# Fitting a minibinder to a Chitinophaga DUF4142 protein

The target, a DUF4142 domain-containing protein from Chitinophaga sp.: MKKVTGFFALCTACILLSWTDIPFISGHQAQADRAFVMKAARGNLAEIAAGKIAASKAASPDVRDFGQMMVADHTLALKKLDSIVRKNNGAALPTEPDAKHQKKAQELEALSDKQFDAAYIDAQIKDHKETIALFEKESSGGQDPALKSYAIETLPQLRTHLMRIQAIASASGTAGQ

The starting minibinder, 69 residues long: SAELRVRVREELLLTVDVDADYERAQRLAYRLMRVLEGLSDERTRELKAAVEAEEGDNDAQERIVEAFA

Structure prediction before any mutation:
Amino acid sequence: MKKVTGFFALCTACILLSWTDIPFISGHQAQADRAFVMKAARGNLAEIAAGKIAASKAASPDVRDFGQMMVADHTLALKKLDSIVRKNNGAALPTEPDAKHQKKAQELEALSDKQFDAAYIDAQIKDHKETIALFEKESSGGQDPALKSYAIETLPQLRTHLMRIQAIASASGTAGQ
Amino acid sequence: SAELRVRVREELLLTVDVDADYERAQRLAYRLMRVLEGLSDERTRELKAAVEAEEGDNDAQERIVEAFA
């Protein structure tokens, strides 16, 4: 019974973690949430860039309209994510262009006619499936309530995007001859 | 020109408040883009100036966009 008082005071004093009051659990959770933020921000930036190209260069009016939707929706989604990160006193989002992503966008831009449309449609289907999985993981397993809400609220939009581009793909295949 | 409309679209989307009502922000963005497609370069510059002046005010921006529709 006498061991309870003296040892706790000494242990607390010896491990005076005053220089960082950041819980180690927050460190791991912040790293996971930061990974989501980085992937979501880069995904939005990539969709905006590709959407601009599609809006101007796609041969199909439906693909051009889809590209415009990508620009609008992902610009607002990125702006909302930035607002959340700023309110959480988090680091600013990436704003620097990824040189490799810009080169990939230039390669896509070099395609024209139906070659561009087919490549863009296929990339959009793949990219949106991956993004939906990312957001589903955050919505169920995320730690930051604001980021979880962002993922939950954005998922219906991402699913609508996937359904629309899949419909465009099917229409292209059925009209393809 | 299509280049002017693209540039204006990008700049104006950044002025839309996304915090108070995200679904309203999306509807405003869609309407803005549709209205821009129908404008001359001169009207595009007029819309840009008017919408930028109301940055963060979705009600005012919505009224301006509809006046150009």
């Amino acid at each position: 019974m006498k061991k309870v008082t003296g040892f706790f005071a000494l242990c607390t004093a010896c491990i005076l973690l005053s220089w960082t009051d950041i819980p180690f659990i927050s460190g791991h959770q912040a790293q996971a949430d930061r990974a989501f933020v980085m992937k979501a921000a880069r995904g939005n930036l990539a969709e905006i860039a590709a959407g601009k190209i599609a809006a101007s260069k796609a041969a199909s009016p439906d693909v051009r309209d889809f590209g415009q939707m990508m620009v609008a929706d992902h610009t607002l989604a990125l702006k909302k994510l930035d607002s959340i990160v700023r309110k959480n006193n988090g680091a600013a989002l990436p704003t620097e262009p990824d040189a490799k992503h810009q080169k990939k966008a230039q390669e896509l831009e070099a395609l024209s006619d139906k070659q561009f449309d087919a490549a863009y449609i296929d990339a959009q289907i793949k990219d949106h499936k991956e993004t939906i999985a990312l957001f589903e993981k955050e919505s169920s397993g995320g730690q930051d309530p604001a980021l979880k809400s962002y993922a939950i609220e954005t998922l219906p939009q991402l699913r609508t995007h996937l359904m629309r581009i899949q419909a465009i793909a099917s229409a292209s295949g059925t009209a393809g001859q | 020109s299509a280049e002017l409309r693209v540039r204006v679209r990008e700049e104006l989307l950044l002025t839309v408040d996304v915090d108070a009502d995200y679904e309203r922000a999306q509807r405003l963005a869609y309407r803005l883009m549709r209205v821009l497609e129908g404008l001359s370069d001169e009207r595009t510059r007029e819309l840009k100036a008017a919408v930028e002046a109301e940055e963060g005010d979705n009600d005012a921006q919505e009224r301006i966009v509809e006046a150009f529709a």

The target's site is helical. Val71, Ala72, Thr75 and Leu76 form a largely nonpolar patch, bordered by Lys52, Gln68 and the positive cluster of Lys79, Lys80 and Lys87. The binder meets it with helix 1, helix 2 and the loop between them.

Nothing here is measured: every structure and outcome is a computed prediction. Each round mutates the current lead, the best binder design so far.

## Round 1

Q: Is V18E/D19K neutral for binding?

A: No, it is predicted to be very harmful. In the binder's loop, Val18 rests against target Leu76, Lys79 and Lys80, while Asp19 forms salt bridges with target Lys80 and Lys87. The variant cannot be placed reliably. Lost packing and repulsion between lysines may both contribute.

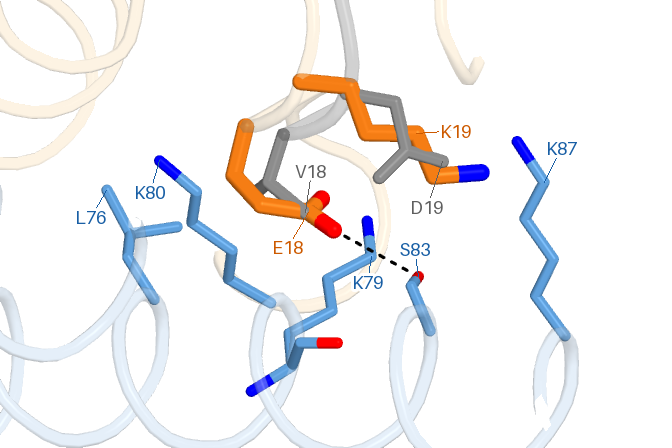
V18E/D19K near target Leu76, Lys80 and Lys87, with old side chains gray, new ones orange and target residues blue. Dashes in these pictures mark polar contacts in a single prediction; the discussion ignores those that don't recur across predictions.

## Round 2

Q: Does L13A make the binder bind better?

A: Yes, predicted binding improves, and this becomes the current lead. Binder Leu13 touches target Ala72 and Thr75, whereas alanine keeps only Thr75. The smaller side chain may let helix 1 settle better, since binder Val6 now reaches target Val71 and binder Leu14 reaches Thr75.

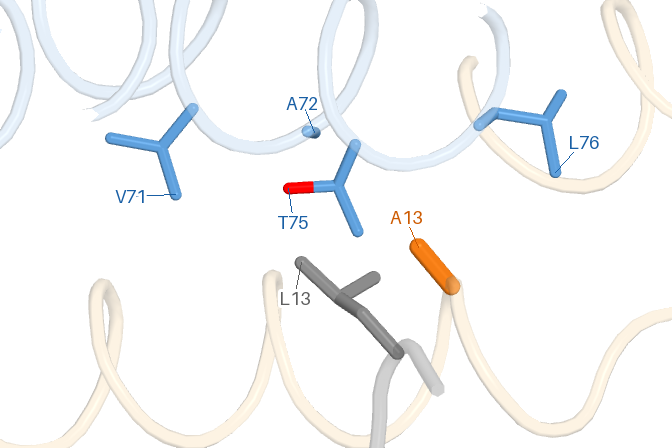
L13A beside target Val71, Ala72, Thr75 and Leu76.

## Round 3

Q: Does R9W/L14F leave affinity intact?

A: No, predicted affinity drops. Binder Arg9 hydrogen-bonds to target Gln68; tryptophan instead engages target Val71 and Ala72. Binder Phe14 keeps the backbone hydrogen bond to target Lys79 but loses leucine's contact with Thr75. Either ring may be too bulky.

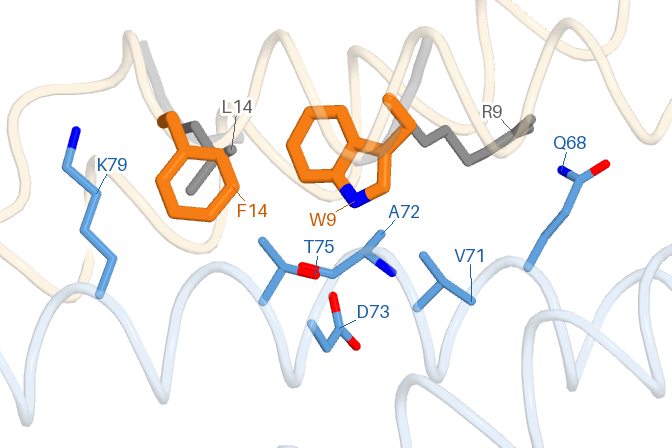
R9W/L14F with target Gln68, Val71, Ala72, Thr75 and Lys79.

## Round 4

Q: Is D19F/E23K/A25V likely to strengthen binding?

A: No, it is predicted to weaken binding greatly, and no convincing complex emerges. Phenylalanine cannot replace binder Asp19's polar bonds to target Ser83 and Lys87. Binder Glu23 and Ala25 only graze the target beforehand, but their replacements may share the blame.

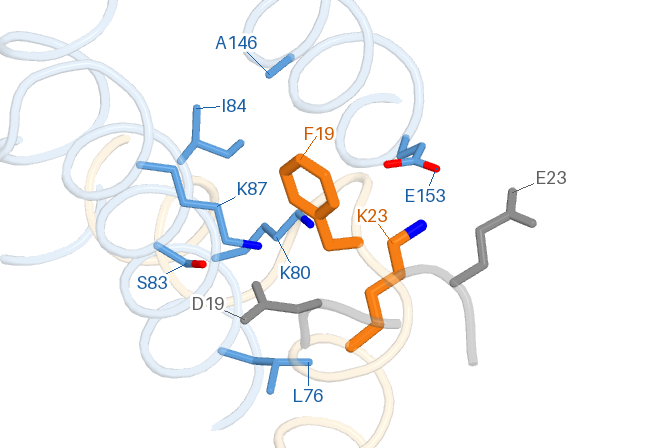
D19F/E23K laid onto the earlier pose, near target Ser83, Lys87 and Glu153.

## Round 5

Q: Is E10Y/T15N/Q26N a neutral change?

A: No, the prediction is far worse. Binder Tyr10 retains contact with target Thr75 but lacks glutamate's salt bridge to Lys52, a plausible cost. The shorter binder Asn26 loses a hydrogen bond to the backbone of target Glu153, while position 15 stays peripheral.

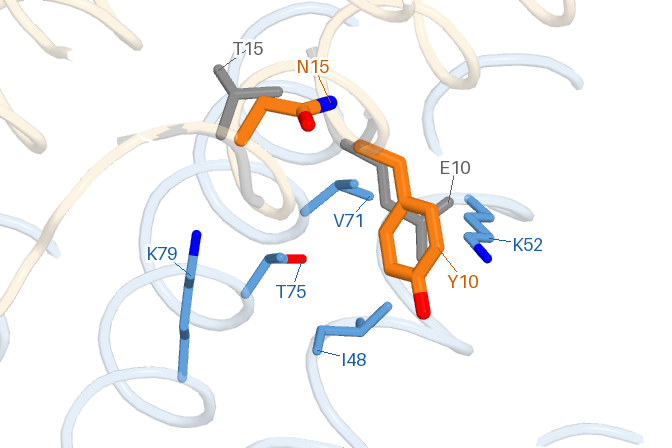
E10Y/T15N with target Lys52, Val71, Thr75 and Lys79.

## Round 6

Q: Does R5L/Y22Q improve binding?

A: No, modelled binding is much worse, with no dependable placement. Binder Arg5 only brushes target Gln68, but binder Tyr22 lies against target Leu76, Lys80, Tyr150 and Glu153. Losing that ring may matter in this design, though neither mutation is tested alone.

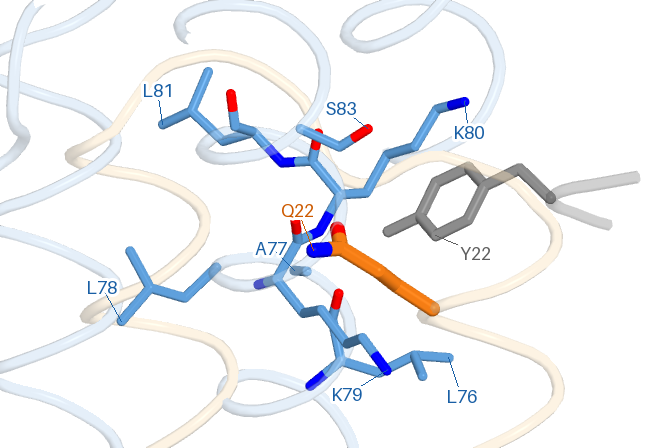
Y22Q laid onto the earlier pose, near target Leu76 and Lys80.

## Round 7

Q: Does V18P preserve affinity?

A: No, predicted affinity falls sharply. Proline in the binder's loop still touches target Lys79 and Lys80, but gives up valine's contact with Leu76 and its backbone hydrogen bond to Lys80. Binder Val6 and Glu10 also leave target Val71, suggesting that here the stiffer loop shifts helix 1.

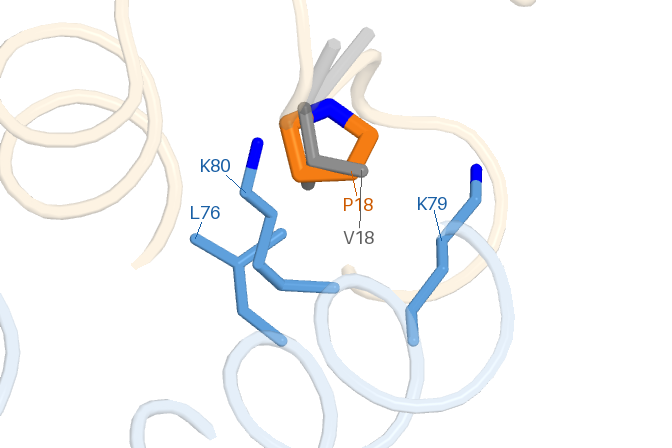
V18P beside target Leu76, Lys79 and Lys80.

## Round 8

Q: Is E3K likely to tighten binding?

A: No, binding is expected to be far weaker, and the variant finds no reliable position. Binder Glu3 hardly reaches target Ser56, so contacts do not explain this. The charge reversal may suit a lysine-rich site poorly.

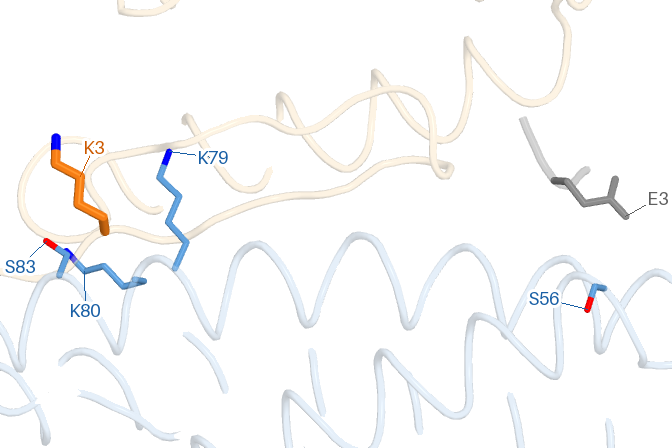
E3K laid onto the earlier pose, with target Ser56, Lys79 and Lys80.

## Round 9

Q: Is A2V/V16A/Q26R neutral for binding?

A: No, it is computed to be highly detrimental, leaving the binder's placement uncertain. Binder Ala2 is marginal, but Val16 and Gln26 both lean on target Leu76. Shrinking one and putting a charge on the other could disturb that packing.

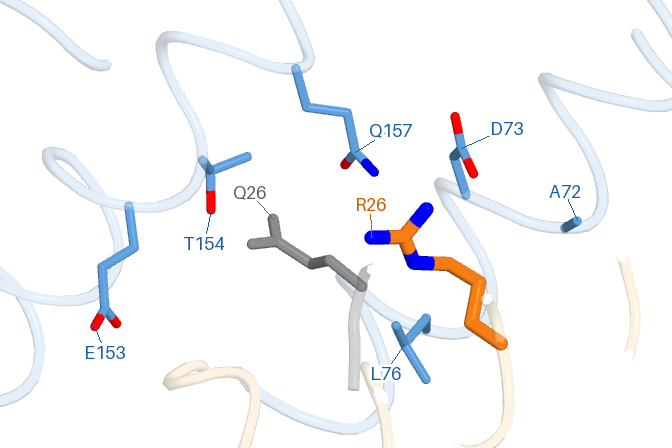
Q26R laid onto the earlier pose, near target Leu76, Glu153 and Gln157.

## Round 10

Q: Does R9I/A29L make the binder bind better?

A: Yes, predicted binding rises, and both mutations join L13A in the current lead. Binder Ile9 loses arginine's hydrogen bond to target Gln68 but sits against both Gln68 and Ala72. Binder Leu29 covers target Ala72 and Leu76, where alanine scarcely reaches. Better nonpolar coverage probably helps, though the credit cannot be divided.

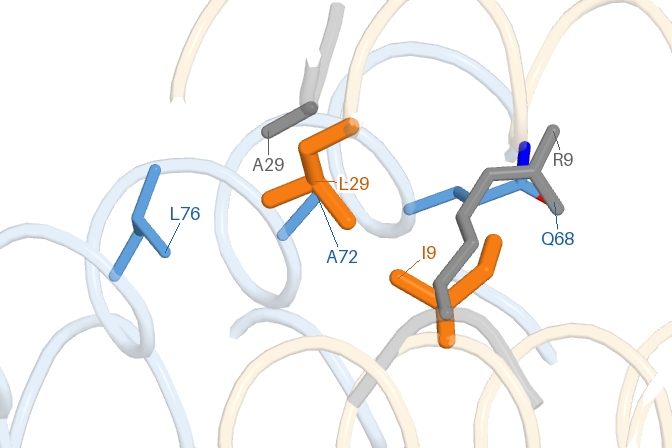
R9I/A29L with target Gln68, Ala72 and Leu76.

## Round 11

Q: Does V18Q/D19S/Y30R leave affinity intact?

A: Yes, predicted affinity is about the same, so the current lead stays. Binder Gln18 holds target Leu76 but loses Lys79 and Lys80, and binder Ser19 makes no lasting contact. Binder Arg30 turns tyrosine's packing against target Asp73 into a salt bridge, perhaps compensating.

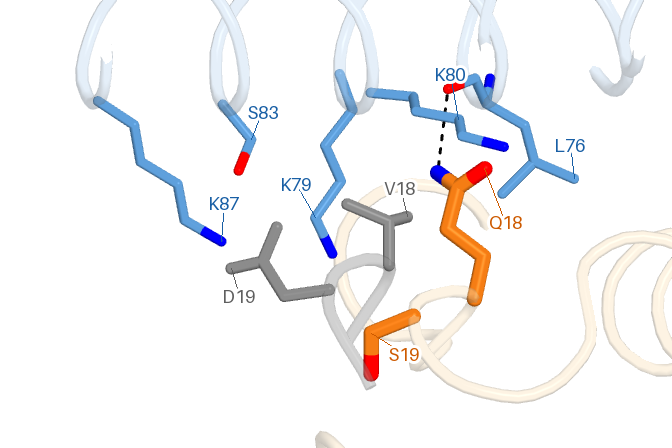
V18Q/D19S near target Leu76, Lys80, Ser83 and Lys87.

## Round 12

Q: Is I9R/E10R likely to strengthen binding?

A: No, it is predicted to weaken binding severely. Binder Arg9 regains its hydrogen bond to target Gln68 but loses Ala72. Binder Arg10 puts a positive charge beside target Lys52, where glutamate forms a salt bridge. That repulsion is the likelier culprit.

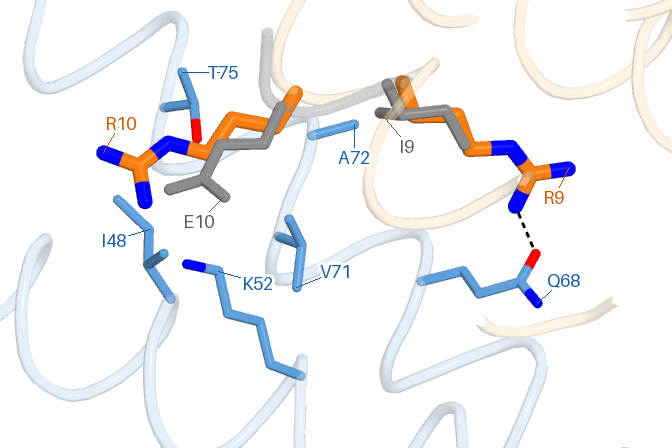
I9R/E10R with target Lys52, Gln68, Val71 and Ala72.

## Round 13

Q: Is E46R/V51I a neutral change?

A: Yes, it is roughly neutral in the prediction and is not carried forward. Both positions lie in the binder's helix 3, with no persistent target contact before or after, which probably explains the result.

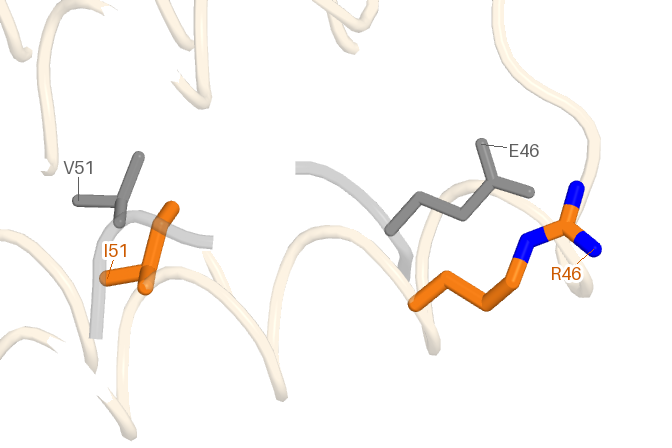
E46R/V51I, with no target residue close enough to draw.

## Round 14

Q: Does D19S/Y22Q improve binding?

A: No, modelled binding stays about level, and the current lead stands. Binder Ser19 gives up the bonds to target Ser83 and Lys87. Binder Gln22 trades ring packing for a hydrogen bond to target Lys80. A new salt bridge from binder Arg34 to target Asp65 may offset the losses. Compared with round 6, this suggests that the need for Tyr22 depends on context.

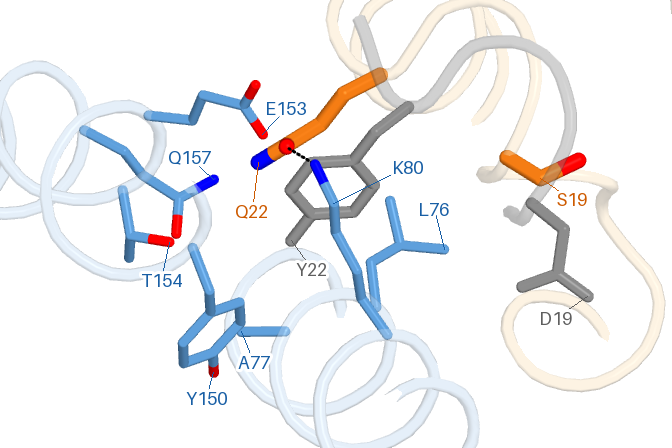
D19S/Y22Q with target Leu76, Lys80, Tyr150 and Glu153.

## Round 15

Q: Does R5K/V18P/L29N leave affinity unchanged?

A: No, predicted affinity increases, making this the current lead. Binder Lys5 largely releases target Gln68, and binder Pro18 again loses target Leu76. Binder Asn29 keeps leucine's contact with Leu76 and adds a hydrogen bond to the backbone of target Ala72. That anchor might accommodate the proline that fares badly in round 7, but no mutation is isolated here.

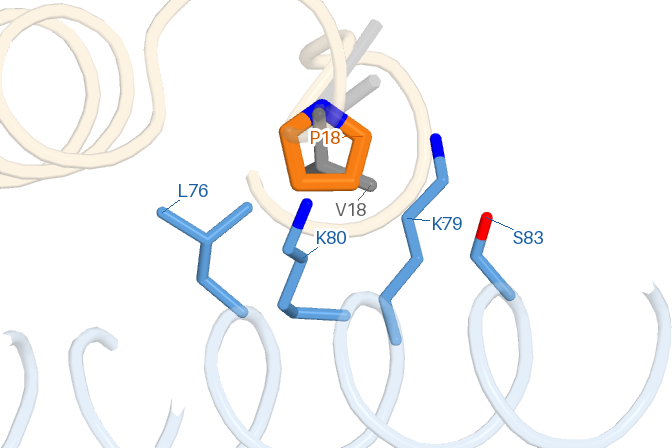
V18P with target Leu76, Lys79, Lys80 and Ser83.

## Round 16

Q: Is Y22H likely to strengthen binding?

A: No, much weaker binding is predicted. Binder Tyr22 spans target Leu76, Lys80, Tyr150 and Glu153, whereas histidine only skims the surface. Binder Asn29 also loses its hydrogen bond. This design appears to rely on the larger ring to seat helix 2.

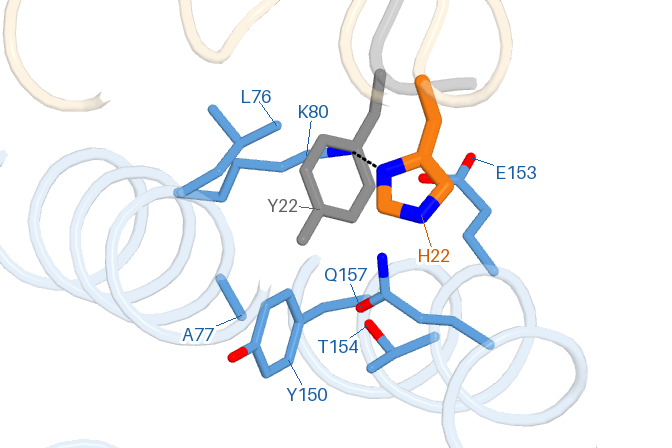
Y22H near target Leu76, Lys80, Tyr150 and Glu153.

## Round 17

Q: Is L14R/P18V/M33I neutral for binding?

A: No, it is predicted to be strongly detrimental. Binder Val18 recovers target Leu76, but binder Arg14 loses target Thr75. Binder Met33 touches target Gln68, Met69 and Ala72, while branched isoleucine reaches only Met69. These packing losses probably outweigh any gain.

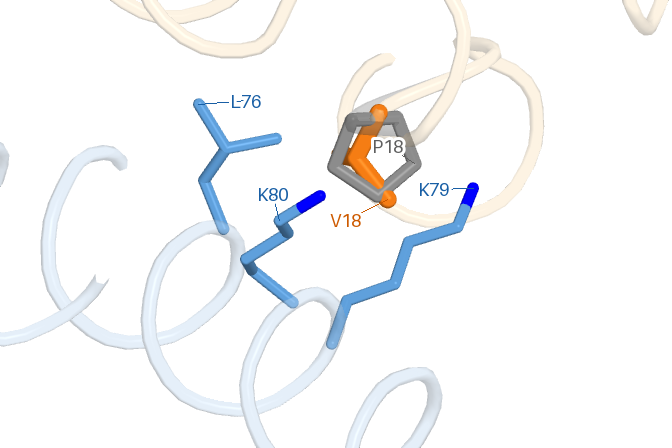
P18V beside target Leu76, Lys79 and Lys80.

## What this target wants

The best design comes from round 15, carries R5K/R9I/L13A/V18P/A29N, and is predicted to bind far better than the start.

Its sequence: SAELKVRVIEELALTVDPDADYERAQRLNYRLMRVLEGLSDERTRELKAAVEAEEGDNDAQERIVEAFA

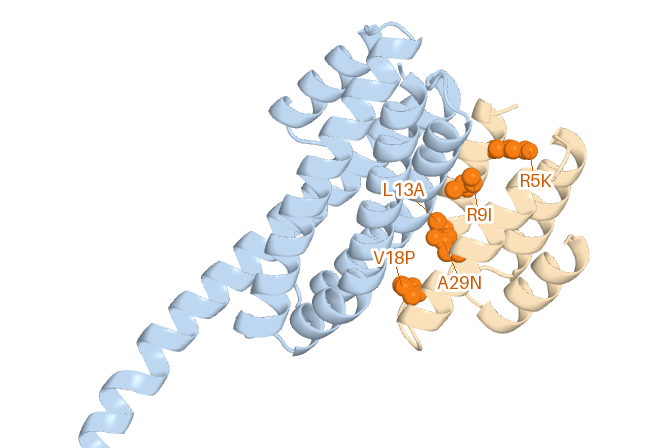
The final complex, with the target pale blue, the binder pale orange and side chains that differ from the start as orange spheres.

On the binder's helix 1, the predictions favor modest nonpolar side chains: Val6, Ile9, Ala13 and Leu14 together cover target Val71, Ala72 and Thr75. Of the gains, only alanine at 13 is shown alone. An acidic residue at binder position 10 suits target Lys52.

In the binder's loop, Val16 touches target Leu76 and bonds through its backbone to Lys79, and Pro18 fits only in some company. Binder Asp19 complements target Lys80 and Lys87, although serine is tolerated alongside other mutations.

On helix 2, the predictions favor binder Tyr22 for broad packing, Asn29 for a hydrogen bond to the target's backbone, and flexible Met33 for reach. Glutamine at 22 is tolerated in one combination.

The predictions disfavor lysine at binder position 3 and histidine at 22. With less certainty, because these come with other mutations, they also argue against positive charges at 10, 14 or 19 and aromatic rings at 9, 10, 14 or 19.